# Reshaping a nanobody against an mRNA interferase

A leucine near the very end of the target chain lay among two phenylalanines and a valine from the starting nanobody. It belonged to an mRNA interferase, and it formed part of a largely hydrophobic surface that also carried several arginines and aspartates.

Target sequence: MGRPGLIWRGEVYYVDLGRPIGHEPAFRRLAVVVSVDILNNGPGGLVIVVPITTASYGLRSHVELEPDGSGLDHTSYARCDQLRVVSVERLSSRQGMIRPDQMRAIDQALRFVLDL

Starting nanobody: EVQLVESGGRLVRTGGSLRLSCAASGSISDVFLYGWFRQAPGKEREVVALIFRKVNITWHADFVKGRFTISRDNAKNTVYLQMNSLKPEDTAVYYCAAADLLENAMYWGQGTQVTVSS

Computed backbone of the complex, before any changes:
Amino acid sequence: MGRPGLIWRGEVYYVDLGRPIGHEPAFRRLAVVVSVDILNNGPGGLVIVVPITTASYGLRSHVELEPDGSGLDHTSYARCDQLRVVSVERLSSRQGMIRPDQMRAIDQALRFVLDL
Amino acid sequence: EVQLVESGGRLVRTGGSLRLSCAASGSISDVFLYGWFRQAPGKEREVVALIFRKVNITWHADFVKGRFTISRDNAKNTVYLQMNSLKPEDTAVYYCAAADLLENAMYWGQGTQVTVSS
Repeated sequence: MGRPGLIWRGEVYYVDLGRPIGHEPAFRRLAVVVSVDILNNGPGGLVIVVPITTASYGLRSHVELEPDGSGLDHTSYARCDQLRVVSVERLSSRQGMIRPDQMRAIDQALRFVLDL
Repeated sequence: EVQLVESGGRLVRTGGSLRLSCAASGSISDVFLYGWFRQAPGKEREVVALIFRKVNITWHADFVKGRFTISRDNAKNTVYLQMNSLKPEDTAVYYCAAADLLENAMYWGQGTQVTVSS
């Protein structure tokens, strides 16, 4: 097998958020990696991701993302209140990287959500 | 810097229970996540359970689901792992870990040995 690529904080991936059970559809969502790089590339094979949606709800925990360089097709929102721990095996193709200012906004939203 | 000190590991029989403790000290204000990991001889270290420091969100590996429970007591800066229905395959050194979001850093304790006899 080829060597797995490194996973960096701020990268956008398609993530398989569920397996079908019975008649349930498979769920694949865009998400941004928000866990520390030592965890992303270290033991355990886990990352923490924040799902991305095109729907705007105006919440403090949601961060606007622009499509430039990130692999997004439209203005989108990182829903930091819906952060999830997922296996790296659930990550599929890397779509891009969000801008540093967007990552700083996510940092602030995460501090709010995580009461830091 | 964050210091983590595990305790509570010992020899137990199959089906037994054990509670591990991890005392955290130092610069913990930016620690967002604690975890328990384990490493059996000749195997890679693996994540057992995670708990966020300030919010009530936990995660447990499928291989311990229903048997192990991570918890914390923030007044004591202590993280716990309650291990029930222990099996010989749970034999490992158990490590406490803490992750600091803003410093992109992860800290480890020295480990505590858990041995489950058949």

Every structure and binding outcome here was predicted by computer, and none was measured. Each mutant was built on the running best and compared with it. All swaps were in the binder, and numbering runs sequentially along each chain rather than by an antibody scheme.

1. L50V+L101G shortened two binder leucines: Leu50 grazed target Leu46 and Val85, while Leu101 rested on target Leu110. The pair was predicted to destabilize the complex severely. No reliable pose emerged, but lost hydrophobic surface and a floppier CDR3 loop were plausible causes.

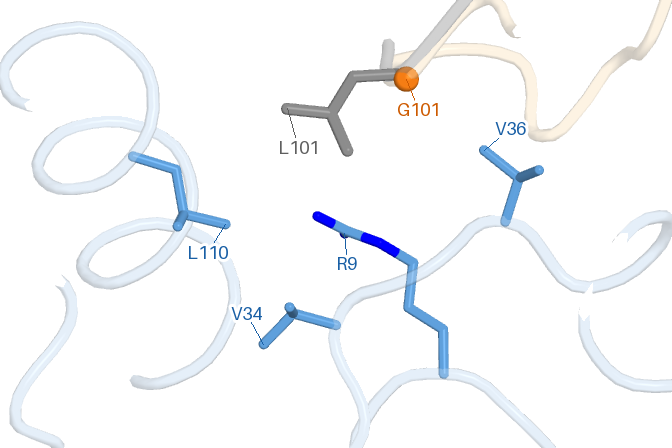
L101G overlaid on the starting pose near target Val36 and Leu110, with the old side chain gray, the new residue orange and the target blue. Throughout, dashed lines are the polar contacts of just the one model drawn; the discussion ignores those that don't recur across predictions.

2. F52V+W59Y changed two CDR2 aromatics. Phe52 lay against target Ile48, Leu83 and Leu114, and Trp59 against target Leu46 and Val85. The prediction was a less stable complex with an uncertain pose. The smaller side chains probably covered this greasy patch less well.

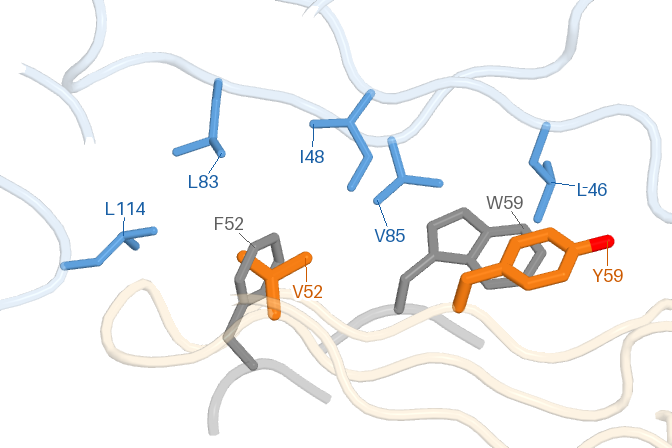
F52V+W59Y beside target Leu46, Ile48, Leu83, Val85 and Leu114.

3. F32I+N104R replaced a ring touching target Ile48 and Leu114, and an asparagine that met target Val36 and hydrogen-bonded to the backbone and side chain of Asp37. This mutant was predicted to destabilize the complex. It could not be placed reliably, though a long arginine seemed unlikely to reproduce those bonds.

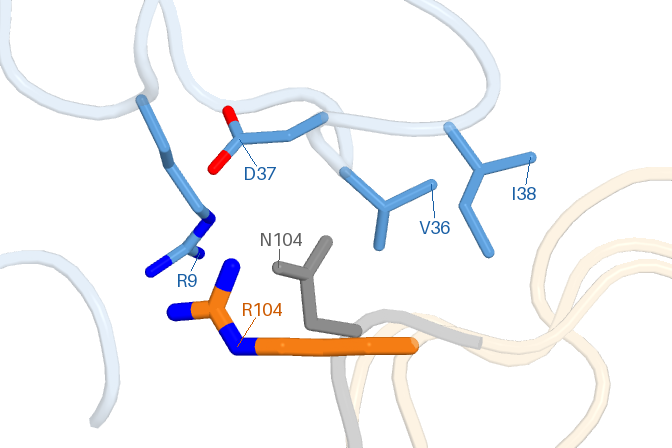
N104R near target Arg9, Val36, Asp37 and Ile38.

4. F52G+I57W removed the ring that contacted target Ile48, Leu83 and Leu114, and enlarged binder Ile57, which only brushed Leu83. Predicted stability fell sharply. With no trustworthy pose the cause stayed open, although both mutants lacking binder Phe52 had now fared poorly.

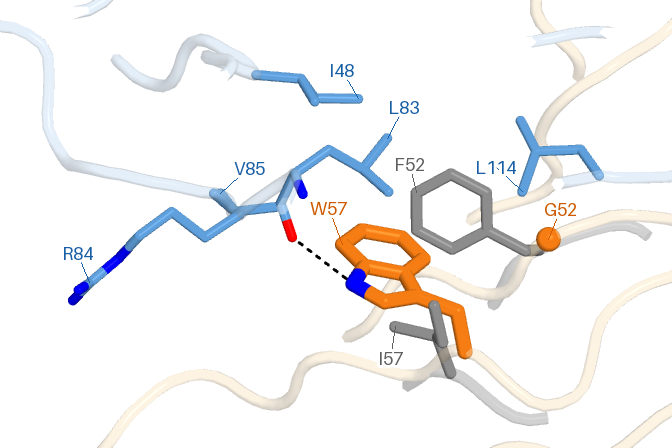
F52G+I57W with target Ile48, Leu83, Val85 and Leu114.

5. I57M+A99I altered the same light contact with target Leu83, along with binder Ala99 in CDR3, which had no steady partner. Together they were predicted to stabilize the complex, and this mutant became the running best. Met57 still only brushed Leu83, whereas Ile99 reached target Val36. That new hydrophobic contact may have outweighed the packing lost at target Ile48 and Leu39, but neither swap was tested alone.

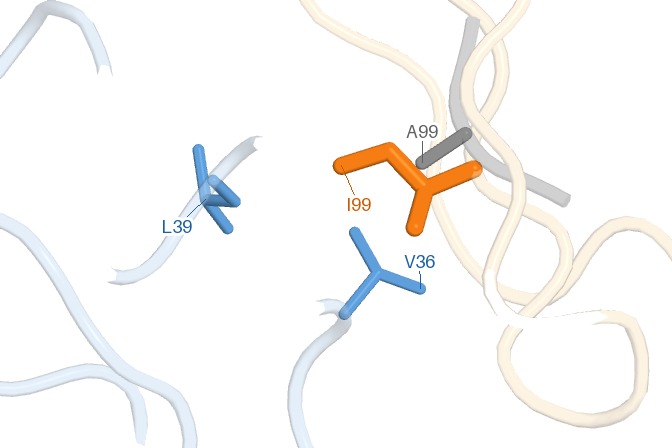
A99I beside target Val36 and Leu39.

6. F32D+M106G targeted binder Phe32, now against target Leu110, Leu114 and Leu116, and binder Met106, which skimmed target Ile38 and Leu39. A large destabilization was predicted, with no dependable pose. Burying a carboxylate among leucines was probably costly, and glycine may also have loosened CDR3.

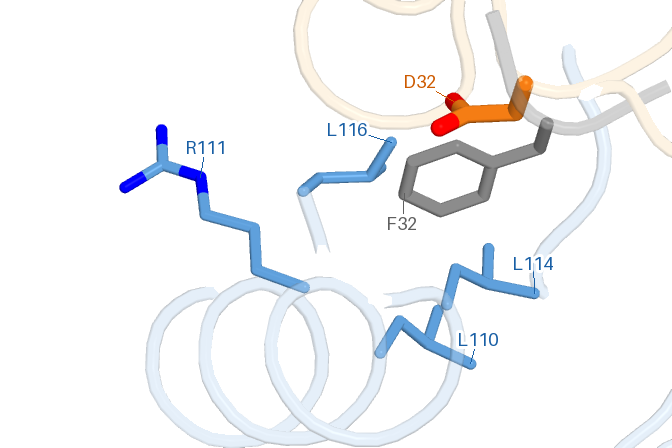
F32D among target Leu110, Arg111, Leu114 and Leu116.

7. V55I+N56P changed neighbours in CDR2, where Val55 touched target Leu114 and Asn56 made no lasting contact. The modelled complex became more stable, so both swaps were carried forward. Ile55 stayed on Leu114, Pro56 had no steady partner, and binder Phe32 regained target Ile48. The contacts explained little, though proline may have stiffened the loop in a useful shape.

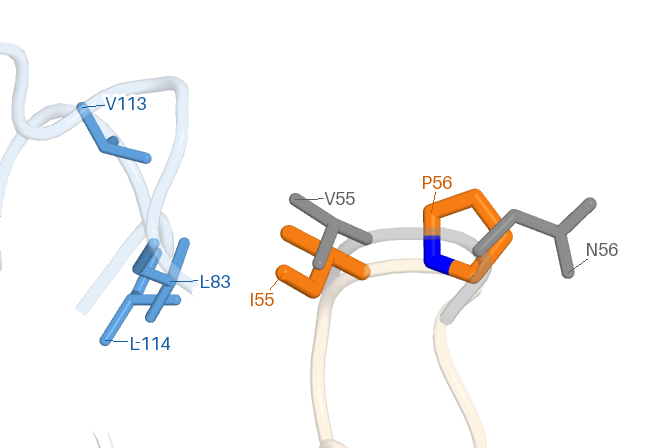
V55I+N56P near target Leu83, Val113 and Leu114.

8. F32A cut a ring that lay on target Ile48, Leu114 and Leu116 down to a methyl group. This single swap was predicted to stabilize the complex greatly, and it joined the running best. Ala32 only grazed the two leucines, but other binder residues gained contacts: Leu33 with target Ile48, Phe37 with target Leu39, and the Leu101 backbone through a hydrogen bond to target Arg9. Despite its own contacts, the ring had probably kept the rest of the nanobody from settling in.

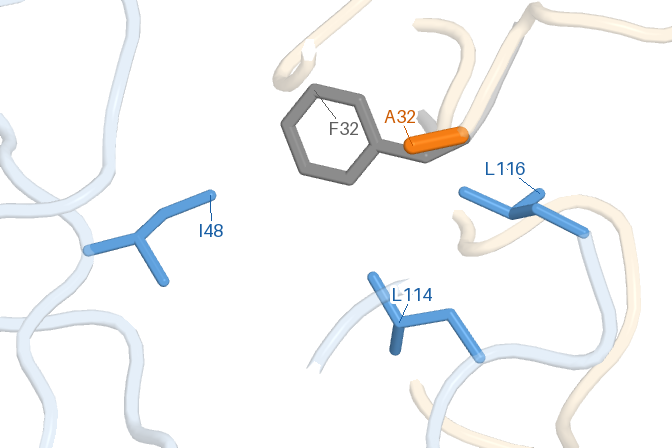
F32A beside target Ile48, Leu114 and Leu116.

9. A32F+L33T restored the ring where alanine grazed target Leu114 and Leu116, and replaced the binder leucine resting on target Ile48. The complex was predicted to be far less stable, and its pose was unresolved. The ring probably obstructed the fit again, while small, polar threonine may have been a poor partner for Ile48.

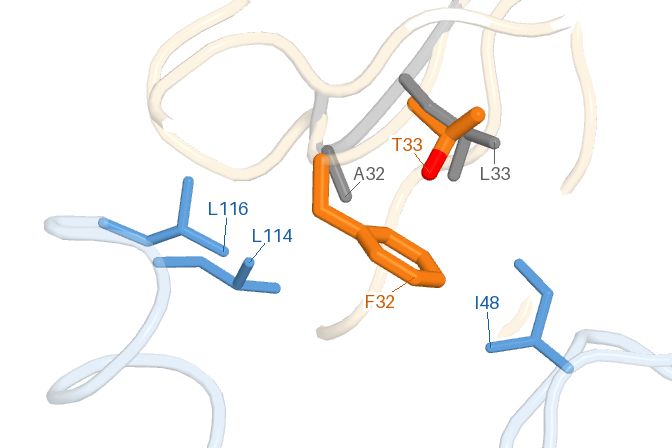
A32F+L33T with target Ile48, Leu114 and Leu116.

10. D30Q+L101V changed binder Asp30, by now only loosely touching target Arg111, and binder Leu101, which contacted target Ser35 and bonded to Arg9. Predicted stability was essentially unchanged, and neither swap was kept. Val101 retained the Arg9 bond, as a backbone interaction would allow, and Gln30 skimmed target Arg111 and Leu116. Packing lost at target Ser35 and Leu110 apparently cost little.

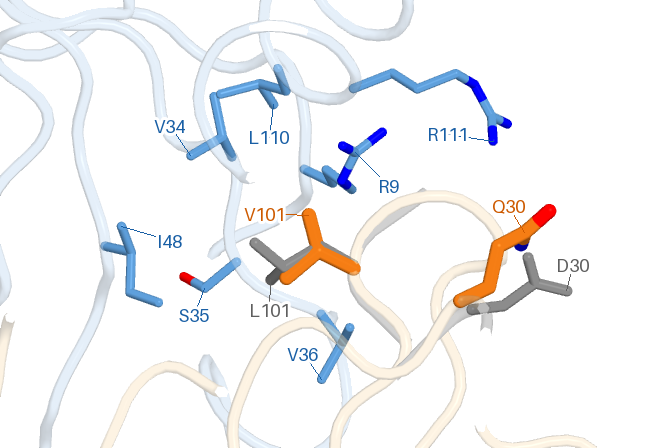
D30Q+L101V near target Arg9, Ser35, Leu110 and Arg111.

11. K54R+N104F exchanged a lysine salt-bridged to target Asp115 and the asparagine that bonded to target Asp37 while touching Arg9 and Val36. The swaps were predicted to destabilize the complex strongly. Arg54 preserved the lysine's contacts, but Phe104 could not make the Asp37 hydrogen bonds. Binder Leu101 also lost its Arg9 bond, and binder Ile99 left Val36. This pointed to N104F as the likelier cause.

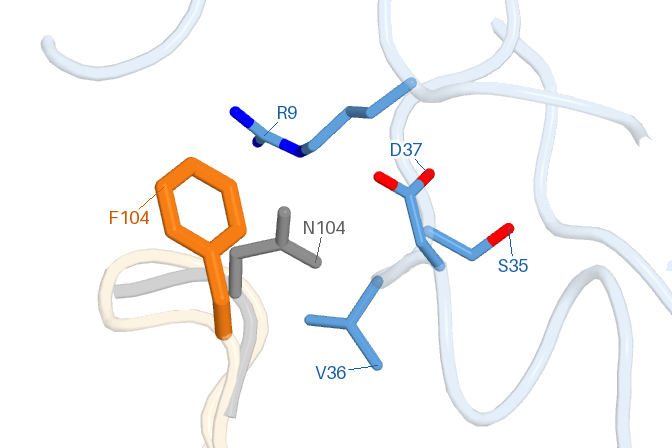
N104F beside target Arg9, Ser35, Val36 and Asp37.

12. A32F+L102F put rings in place of binder Ala32, near target Leu114 and Leu116, and binder Leu102, which lay against target Asp107, Leu110, Arg111 and Leu116. Computed stability dropped steeply. Phe32 reclaimed target Ile48, Phe102 lacked the Leu110 contact, and the contacts gained with F32A disappeared. New packing elsewhere did not compensate, again suggesting that bulk at binder position 32 changed how the nanobody sat.

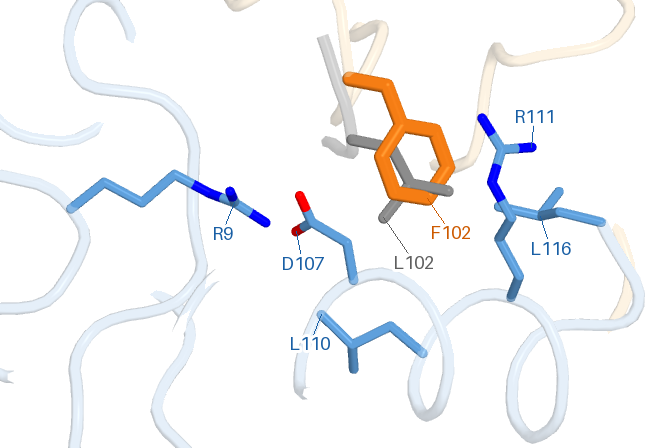
L102F among target Asp107, Leu110, Arg111 and Leu116.

13. K54N removed the charge from a residue that formed a salt bridge with target Asp115 and hydrogen-bonded to its backbone. The predicted effect was neutral, so lysine stayed. Asn54 bonded to the backbones of target Leu114 and Asp115, suggesting that the salt bridge was replaceable.

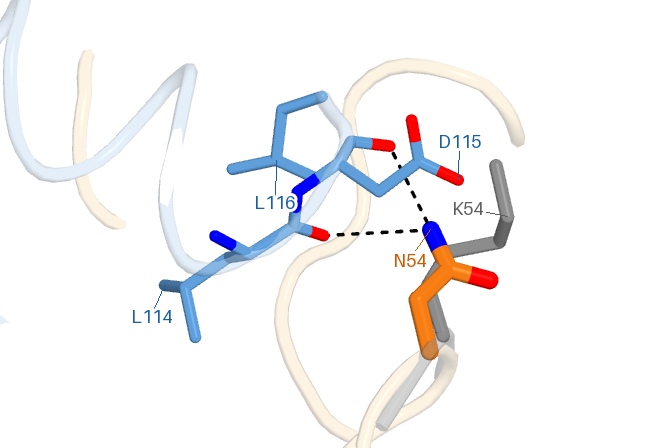
K54N beside target Leu114, Asp115 and Leu116.

14. M106L replaced a methionine that now nestled against target Val36, Ile38 and Leu39. The modelled complex was about as stable as before, and the running best stood. Leu106 kept Val36 and Ile38, which was apparently enough hydrophobic cover.

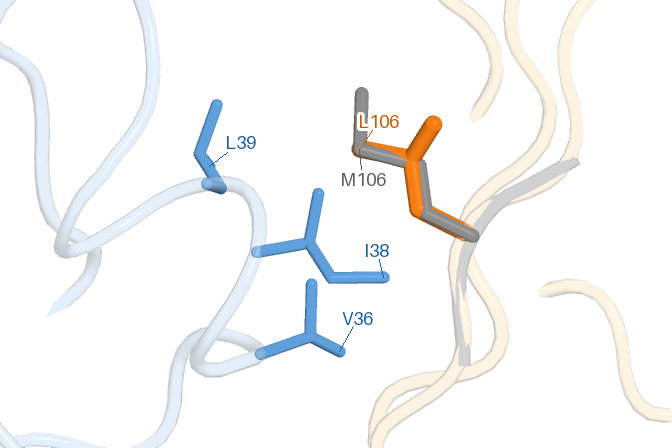
M106L near target Val36, Ile38 and Leu39.

15. L33M+L102W changed the binder leucine on target Ile48 and the one spanning target Asp107, Leu110, Arg111 and Leu116. This pair was predicted to destabilize the complex heavily. Met33 held Ile48 and Trp102 added target Leu114, while binder Asn104 lost its packing with target Arg9. These modest shifts did not explain so large a drop, though tryptophan may have crowded the site.

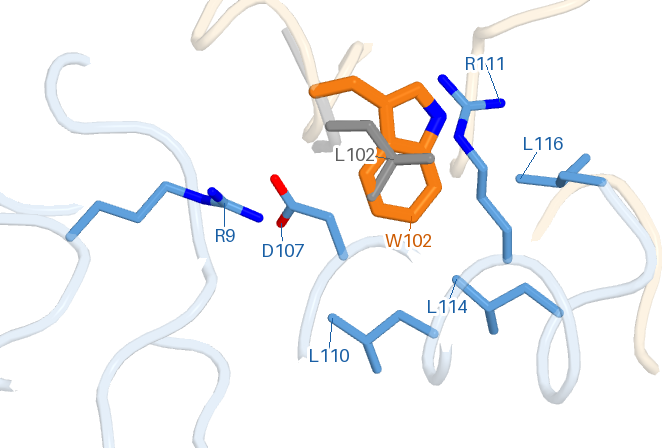
L102W among target Asp107, Leu110, Arg111, Leu114 and Leu116.

16. D30R+L101F reversed a charge near target Arg111 and enlarged the residue that touched target Ser35 and bonded to Arg9. The prediction showed a destabilized complex. Phe101 reached target Ile48 and Leu114 but lost the Arg9 bond, and binder Leu102 slipped off target Leu110 and Leu116. The ring may have displaced CDR3, or Arg30 may have been repelled by Arg111.

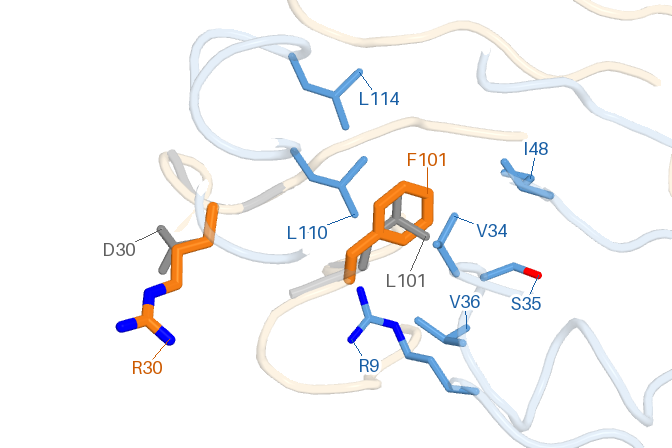
D30R+L101F with target Arg9, Ser35, Ile48 and Leu114.

17. L102F alone altered the leucine lying against target Asp107, Leu110, Arg111 and Leu116. Predicted stability held level, and the swap was not kept. Phe102 retained those partners, although binder Asn104 lost its packing with target Arg9. Since this ring was tolerated by itself, A32F was probably the main problem in mutant 12.

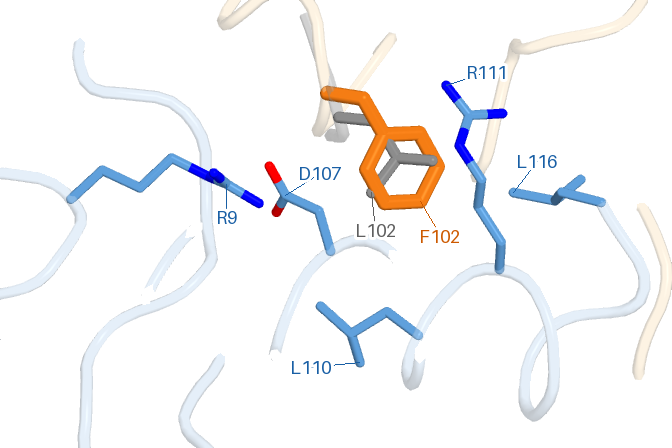
L102F beside target Arg9, Asp107, Leu110, Arg111 and Leu116.

The best design overall was mutant 8, which carried F32A+V55I+N56P+I57M+A99I and was predicted to form a far more stable complex than the starting nanobody.

Final nanobody: EVQLVESGGRLVRTGGSLRLSCAASGSISDVALYGWFRQAPGKEREVVALIFRKIPMTWHADFVKGRFTISRDNAKNTVYLQMNSLKPEDTAVYYCAAIDLLENAMYWGQGTQVTVSS

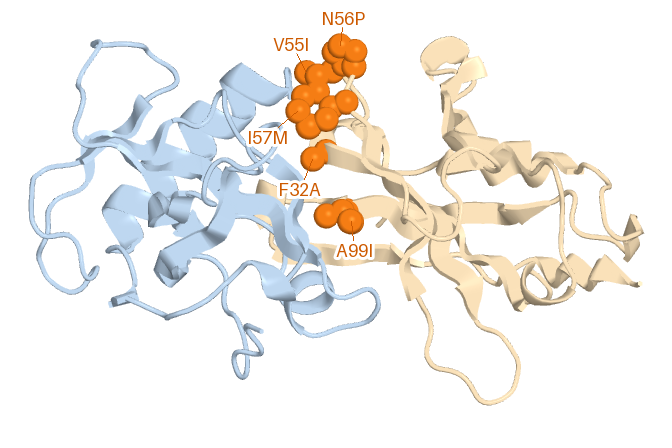
The whole final complex, with the target pale blue, the binder pale orange and side chains that differ from the start as orange spheres.

For this target, the predictions favored broad hydrophobic coverage. In CDR2, Phe52 and Ile55 covered target Leu114, with Phe52 also on Leu83, while Leu50 and Trp59 covered target Val85. Binder Leu33 met target Ile48, and binder Ile99 and Met106 met target Val36. Framework residues Phe37, Arg45, Val47 and Trp108 gathered around target Pro43 and Gly44.

The favored polar contacts were binder Asn104 with target Asp37, the backbone of binder residue 101 with target Arg9, and lysine or asparagine at binder position 54 with target Asp115. The binder tolerated valine at 101, phenylalanine at 102 and leucine at 106 without predicted gain.

The clearest preference was for alanine over phenylalanine at binder position 32. Evidence from paired swaps also argued against aspartate there, against shrinking Phe52 or replacing Leu33 or Asn104, and against glycine or phenylalanine at 101 and tryptophan at 102. Overall, the predictions favored side chains that fitted their own patch while leaving their neighbours room to reach the target.